# Reshaping an antibody against a DUF951 protein

The surface this antibody covers on its target, a DUF951 domain-containing protein from Chloroflexota, is built mostly from strands, with neighboring loops and part of a helix. It mixes hydrophobic side chains with arginines and lysines.

Target sequence: MQQPLHFALGDRLRMRKKHPCGSFDWEVVRIGADIGIVCERCGRRVLLPRSQVERRIKEILPRKVKTQDDFFKEE

Starting antibody Fv: VH: QVQLVQSEAEVKKPGSSVKVSCKASGGTFDKSTISWVRQAPGQGLEWMGGIINFFDATNYAQKFQGRVTITADKSTSTAYMELSSLRSEDTAVYYCARDSDGNRSYLFSPLAYWGQGTLVTVSS VL: DIQMTQSPSSLSASVGDRVTITCRASQSISSDLNWYQQKPGKAPKLLIYAASKLQSGVPSRFSGSGSGTDFTLTISSLQPEDFATYYCQQSWSLPWTFGQGTKVEIK

Predicted starting complex, target first:
Amino acid sequence: MQQPLHFALGDRLRMRKKHPCGSFDWEVVRIGADIGIVCERCGRRVLLPRSQVERRIKEILPRKVKTQDDFFKEE
Amino acid sequence: QVQLVQSEAEVKKPGSSVKVSCKASGGTFDKSTISWVRQAPGQGLEWMGGIINFFDATNYAQKFQGRVTITADKSTSTAYMELSSLRSEDTAVYYCARDSDGNRSYLFSPLAYWGQGTLVTVSS
Amino acid sequence: DIQMTQSPSSLSASVGDRVTITCRASQSISSDLNWYQQKPGKAPKLLIYAASKLQSGVPSRFSGSGSGTDFTLTISSLQPEDFATYYCQQSWSLPWTFGQGTKVEIK
């Protein structure tokens, strides 16, 4: 590739299809040949090959700014 | 409670296809990931592939790529696995399995719920 | 593909024994390792997920440990209903892969 999307941990992805919980938005939590994402609303975790994630992204959203409280919370 | 009920055992000839169904009840089918795992007589477990239902995203083990098709019908909460060009070594029990629901899943696809298995026998 | 190798392939033990089964991954899988029990004629049953977390409804005599490449399932005091085949399975990368299984037989 070409010009592939560069994924980093903490990136936020808006998907083309809405999750049944009502959200379009997912956070990247694992990077590799497979990409792990978590639904921002309900916390559902899925692992997909990189190419399948790339086909399903509508847009990459600005990262959320974590507060000190957020920093010390477990994920 | 989540239950997975699979279609009945089948006897098939080499070169034909089989389509095994897996009807889910309990939990939320649309949020789930369904995997298909087979086990030949006296052998271990072998992951064939799976589907992430809300994405309609399928993944297959390389060994089965080109011969297996996994689909889901959300309106009936039923997943399907179709295996084509059957050979005698495809004789096995085929299981569907589902990950857990909910926010407490800390891993991708621990297979928390299993169907009863479907024996597919391929013989001439 | 990540290869999962279990040891031993089979063992015989008496009721009350401490049983240890190991699983080695061909590359690091962090803690993304699950353990299943399968009795003859039945579907597998999830025992341990995330290397060490006990699935709901599983007796506390079962425990798991390890990270990286080396993992262990322990049965602290073997019971008659524990004779079965045990499988490890990695969920670090696709395709998911299982170990070849460890058959536990009662002496």

Residues are numbered sequentially along each chain, and those marked VH or VL belong to the antibody. Every structure and outcome here is a computed prediction, with no binding measured.

## Design 1: VH S109L

VH S109L is predicted to boost binding and becomes the running best. Neither serine nor leucine makes a lasting target contact from this CDR-H3 position. Nearby, VH D101 gains a salt bridge to target R44, although the positive VH R98 also approaches that arginine. The benefit may be indirect, through the shape of the loop.

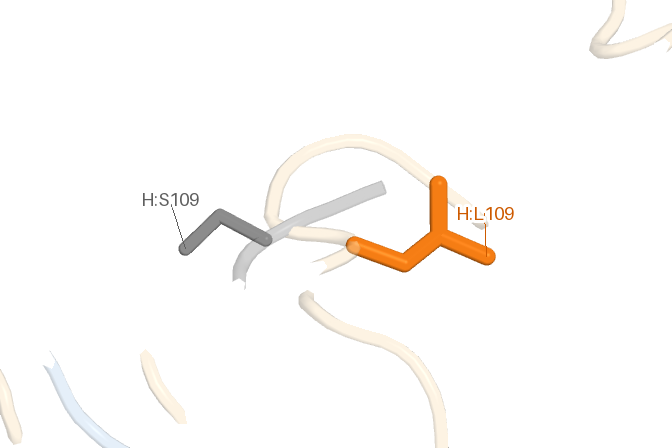
VH S109L, with the old binder overlaid on the new pose, the old side chain gray and the new one orange; target residues, otherwise blue, are too distant to appear. Dashes in these pictures mark polar contacts in a single prediction; the description keeps to bonds found in a majority of the models.

## Design 2: VH D30S and K31D

The CDR-H1 pair VH D30S and K31D ranks better and is carried forward. VH S30 gives up only a faint contact with target P20. VH K31 lies against target H19, P20 and C21 and bonds to target R44 through its backbone, whereas aspartate hydrogen-bonds to target H19 and forms a salt bridge with that arginine. Reversing the charge beside an arginine is a plausible source of the gain, though neither substitution is tested alone.

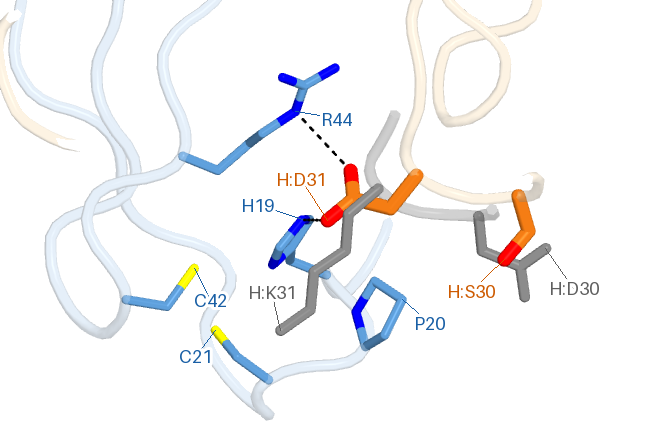
VH K31D and D30S beside target H19, P20, C21 and R44.

## Design 3: VH N53V, F55L, L107G and P110F

Together, VH N53V, F55L, L107G and P110F score above the running best, and all are kept. In CDR-H3, VH G107 replaces a glancing contact with a backbone hydrogen bond to target R45, and VH N103 pairs with the same residue, backbone to backbone. Glycine may let the loop settle closer to the strand.

In CDR-H2, VH L55 retains target L48 and a backbone bond to target R56, but loses phenylalanine's reach to target M15, W26, I37 and V46. VH positions 53 and 110 stay off the target. The individual contributions cannot be separated.

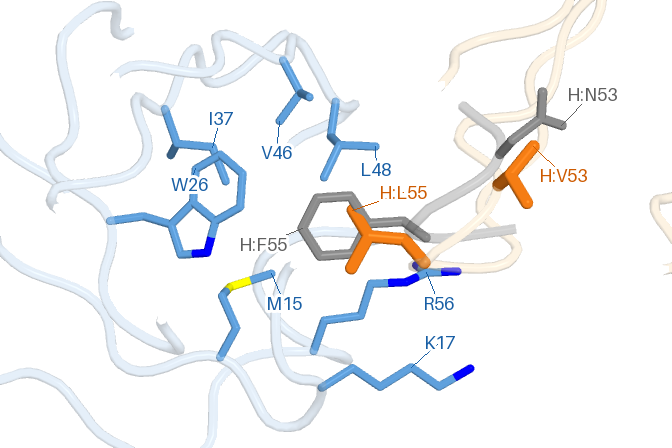
VH F55L and N53V with target M15, W26, I37, L48 and R56.

## Design 4: VH D99T, R104G, S105K and Y106F

Changing CDR-H3 with VH D99T, R104G, S105K and Y106F is expected to hurt, so design 3 remains the running best. VH T99 loses the salt bridge to target R44, and VH G104 loses arginine's hydrogen bond to the backbone of target C42. VH K105 and F106 merely graze the surface. A new salt bridge from VH D101 to target R44 apparently falls short of compensating.

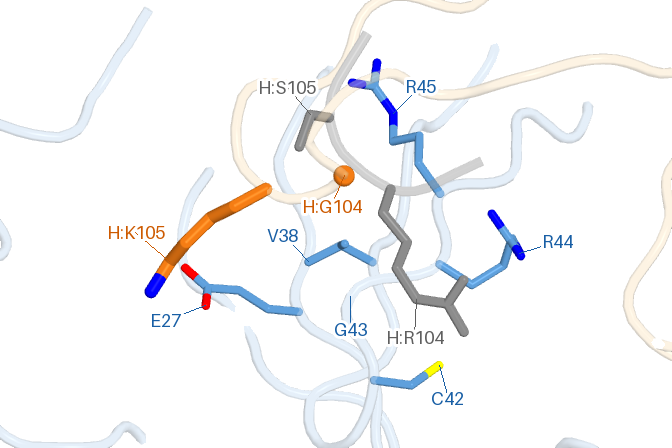
VH R104G and S105K near target E27, V38, C42, G43 and R45.

## Design 5: VH A57V, N59Y, S105D and G107T

VH A57V, N59Y, S105D and G107T rank far worse and are dropped. In CDR-H2, VH V57 fits more closely against target L48, Q52 and R56. However, VH Y59, while still on target P49, loses the hydrogen bond to target Q52, as does the backbone of VH T58. In CDR-H3, VH T107 gives up the backbone bond to target R45, and VH D105 stays peripheral. The added packing seems a poor exchange for these polar contacts.

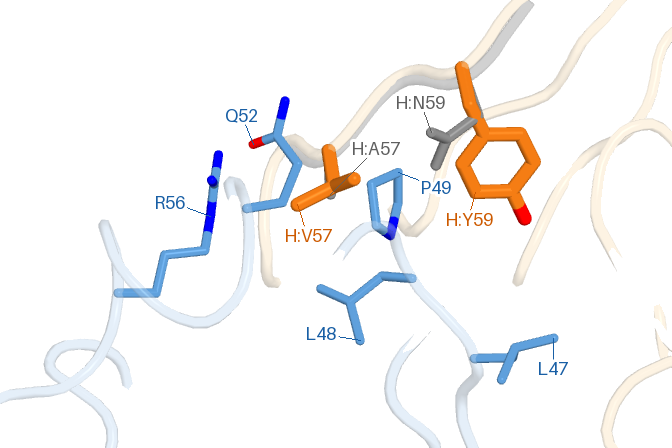
VH A57V and N59Y alongside target L48, P49, Q52 and R56.

## Design 6: VH N103E, R104L, G107W and F108W

The CDR-H3 combination VH N103E, R104L, G107W and F108W is computed to be strongly unfavorable. VH positions 103 and 107 lose their backbone bonds to target R45, and VH L104 lets go of target C42 and G43. VH W108 covers much of phenylalanine's patch but misses target L47. The bulkier loop may be unable to lie along the strand as before.

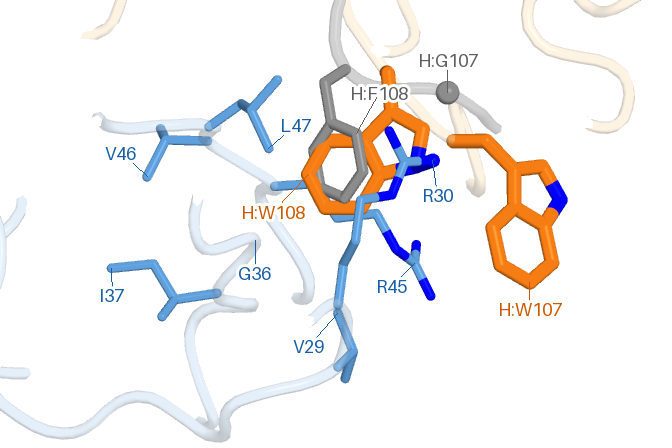
VH F108W and G107W with target V29, R30, R45, V46 and L47.

## Design 7: VH D31S and S32L

VH D31S with S32L is predicted to diminish binding sharply. In CDR-H1, VH S31 hydrogen-bonds to target R44, but the salt bridge and the bond to target H19 disappear. VH L32, like the serine it replaces, only brushes target R44. Together with design 2, this suggests that a negative charge suits VH position 31, although the leucine could share the blame.

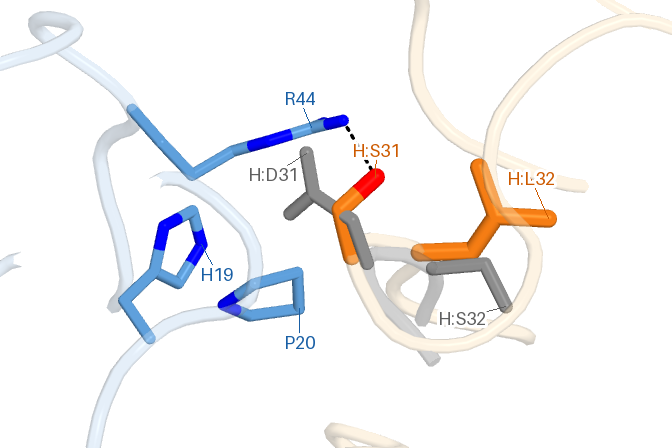
VH D31S and S32L facing target H19, P20 and R44.

## Design 8: VH L111F

VH L111F scores about level with the running best and is not adopted. Neither side chain engages the target from this position at the base of CDR-H3. Contacts between VH D31 and target P20 and between VH F54 and target K18 fade at no apparent cost.

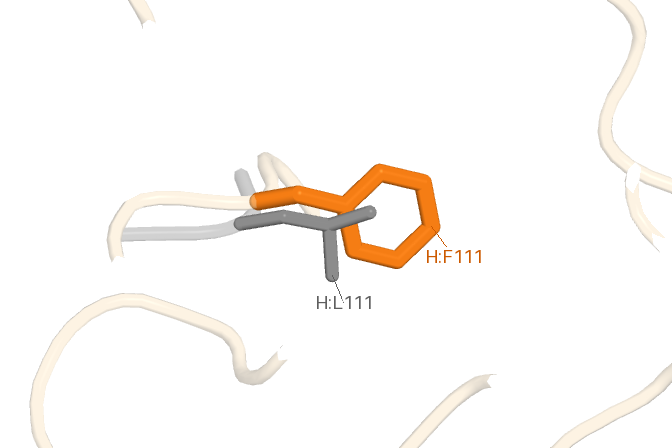
VH L111F, with no target residue near enough to draw.

## Design 9: VH F54M, D99N, S105K and F108W

With VH F54M, D99N, S105K and F108W, the design scores far below the running best. VH M54 still meets target H19, P20 and W26, and VH K105 adds a backbone bond to target R45. But neutral VH N99 loses the salt bridge to target R44, and VH W108 keeps only target R45 from phenylalanine's broad footprint. Either loss could contribute to the drop.

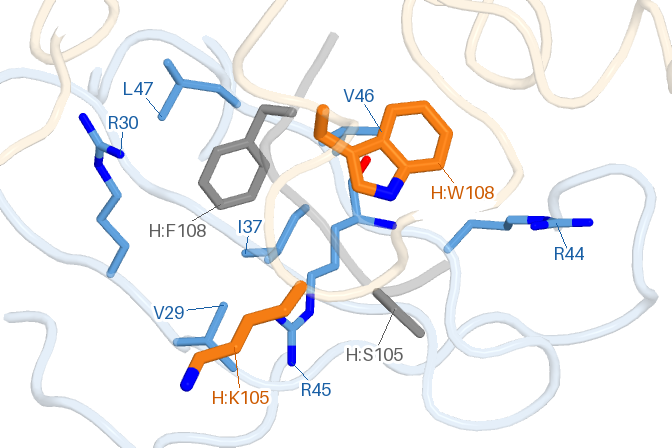
VH F108W and S105K near target V29, R30, R45 and L47.

## Design 10: VH T28N and F108Y

Pairing VH T28N with F108Y is expected to hurt considerably. VH N28, in CDR-H1, comes just within reach of target P20. Where VH F108 rests on target V29, R30, G36, R45, V46 and L47, tyrosine only skims target R45, and VH N103 and R104 lose their hydrogen bonds too. The added hydroxyl may be hard to accommodate in a snug site.

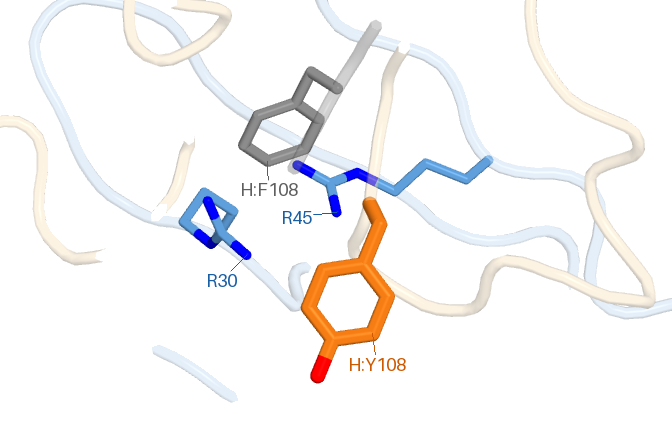
VH F108Y with target R30 and R45, the old binder overlaid on the new pose.

## Design 11: VH F54L

On its own, VH F54L ranks far worse. In the running best, this CDR-H2 phenylalanine nestles against target K18, H19, P20 and W26. With leucine, the antibody's placement becomes uncertain, so the new contacts cannot be read. Since leucine is also hydrophobic, the size or flat shape of the ring probably matters beside the target's histidine, proline and tryptophan rings.

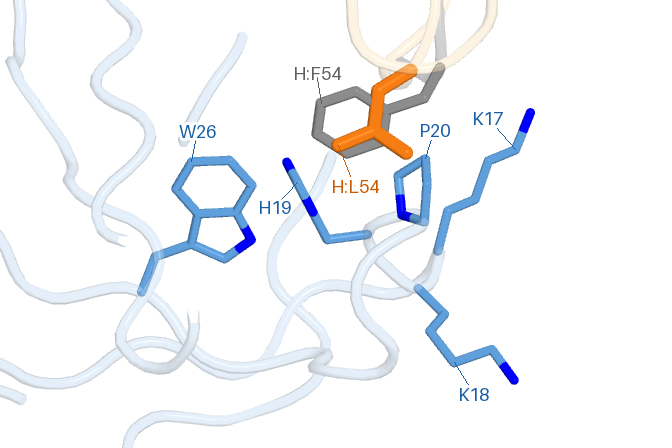
VH F54L with target K17, K18, H19, P20 and W26.

## Design 12: VH F54Q, L55Y and N103F with VL S93D

VH F54Q, L55Y and N103F, joined by VL S93D, are computed to be highly unfavorable. No reliable arrangement of the complex emerges. The substitutions remove the VH F54 ring and alter residues that contact target L48, R56 and R45, while VL S93 sits at the rim near target R30 and D34. Loss of the ring would fit design 11, but the cause is unresolved.

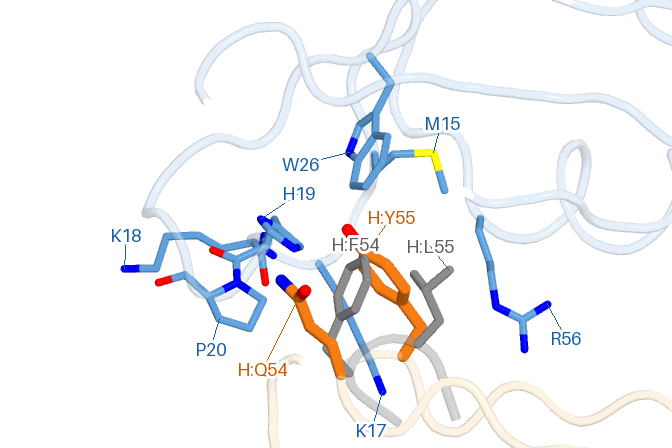
VH L55Y and F54Q, overlaid on the earlier design's pose, near target M15, H19, P20, W26 and R56.

## Design 13: VH I52F, L55H and S105W with VL L94N

Combining VH I52F, L55H and S105W with VL L94N is predicted to diminish binding greatly. Again, the modelled complex is too uncertain to interpret. Beforehand, VH I52 touches target V46 and L48, VH L55 shares the latter, VH S105 grazes target R45, and VL L94 lies against target D34 and P49. Extra bulk or polarity may disrupt these largely aliphatic contacts.

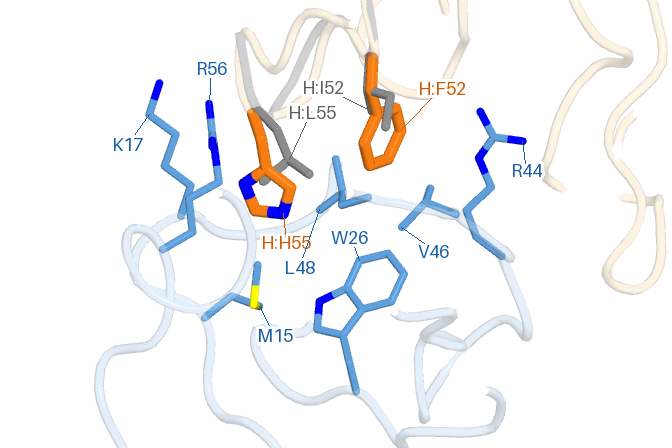
VH L55H and I52F, placed on the earlier design's pose, with target W26, V46, L48 and R56.

## Design 14: VH T28N

VH T28N alone is computed to be roughly neutral, leaving the running best unchanged. Asparagine makes a light contact with target P20 that threonine lacks. Because this substitution is tolerated by itself, the large drop in design 10 most likely comes from VH F108Y.

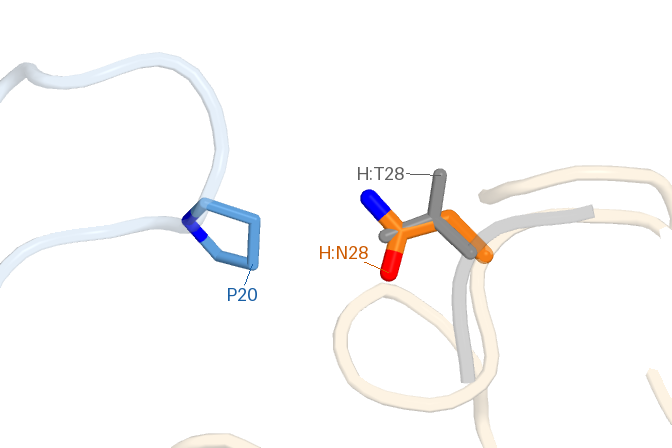
VH T28N next to target P20.

## Design 15: VH T58A, N103P, S105L and F108K

The set VH T58A, N103P, S105L and F108K scores far below the running best. VH K108 replaces aromatic packing with a positive charge near target R30 and R45, where repulsion is likely, though it also reaches target E75. VH P103, lacking an amide hydrogen, no longer pairs with target R45, and VH L105 is clear of the surface. VH A58 preserves the bond to target Q52, which uses the antibody's backbone.

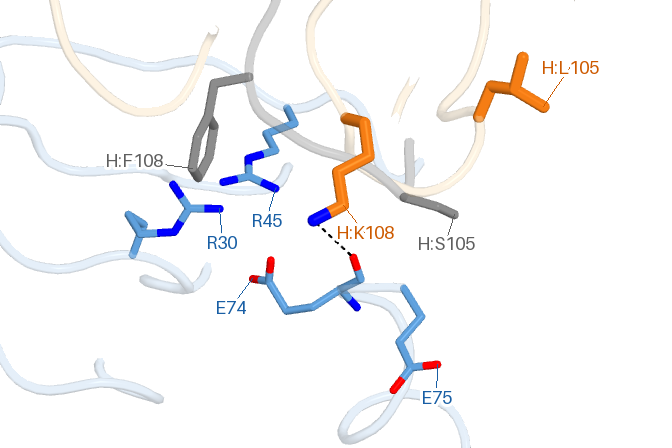
VH F108K and S105L with target R30, R45, E74 and E75, the old binder overlaid on the new pose.

## Design 16: VH S105L and VL Q55Y

VH S105L with VL Q55Y ranks about the same as the running best and is not kept. VH L105 turns a marginal contact with target R45 into a backbone hydrogen bond, while VL position 55, in CDR-L2, remains outside the interface. An extra hydrogen bond need not improve a design.

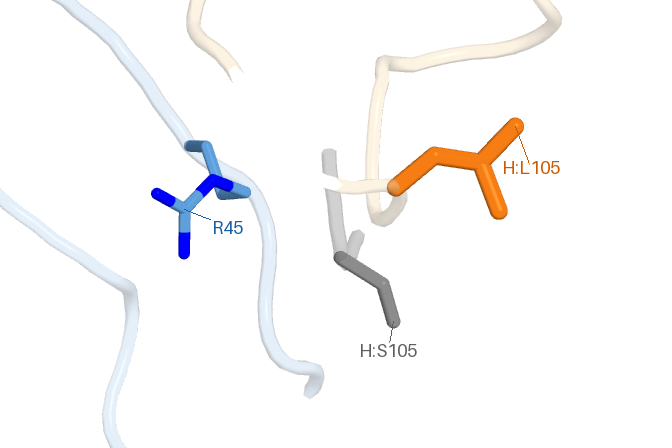
VH S105L beside target R45.

## The resulting antibody

Design 3 is the overall best, ranking far better than the start, with a confidently predicted interface. It carries VH D30S, K31D, N53V, F55L, L107G, S109L and P110F, and VL is unchanged.

Final sequence: VH: QVQLVQSEAEVKKPGSSVKVSCKASGGTFSDSTISWVRQAPGQGLEWMGGIIVFLDATNYAQKFQGRVTITADKSTSTAYMELSSLRSEDTAVYYCARDSDGNRSYGFLFLAYWGQGTLVTVSS VL: DIQMTQSPSSLSASVGDRVTITCRASQSISSDLNWYQQKPGKAPKLLIYAASKLQSGVPSRFSGSGSGTDFTLTISSLQPEDFATYYCQQSWSLPWTFGQGTKVEIK

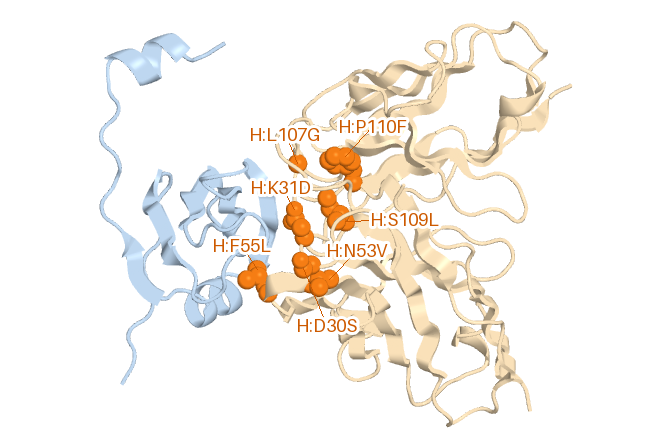
The whole final complex, with the target pale blue, the antibody pale orange and side chains that differ from the start as orange spheres.

## What this target wants from a binder

The predictions favor two phenylalanine anchors: VH F54 against target H19, P20 and W26, and VH F108 across the strands around target R30 and R45. Even modest changes, leucine at the first or apparently tyrosine at the second, fare poorly. Aliphatic VH I52 and L55 cover the patch around target L48, while VL W92, L94 and W96 meet target R30, D34 and L47, respectively.

The polar preferences are less certain because they come from grouped substitutions. The favored design offers target R44 aspartates at VH 31 and 99, and keeps VH N59 bonded to target Q52. Its CDR-H3 holds target R45 through the backbones of VH N103 and G107, with VH R104 reaching target C42.

The predictions argue against neutralizing those aspartates, enlarging VH G107, replacing either anchor, or putting a positive charge at VH 108, between the target's arginines. VH positions 28, 105 and 111 and VL position 55 tolerate some change, without a predicted gain.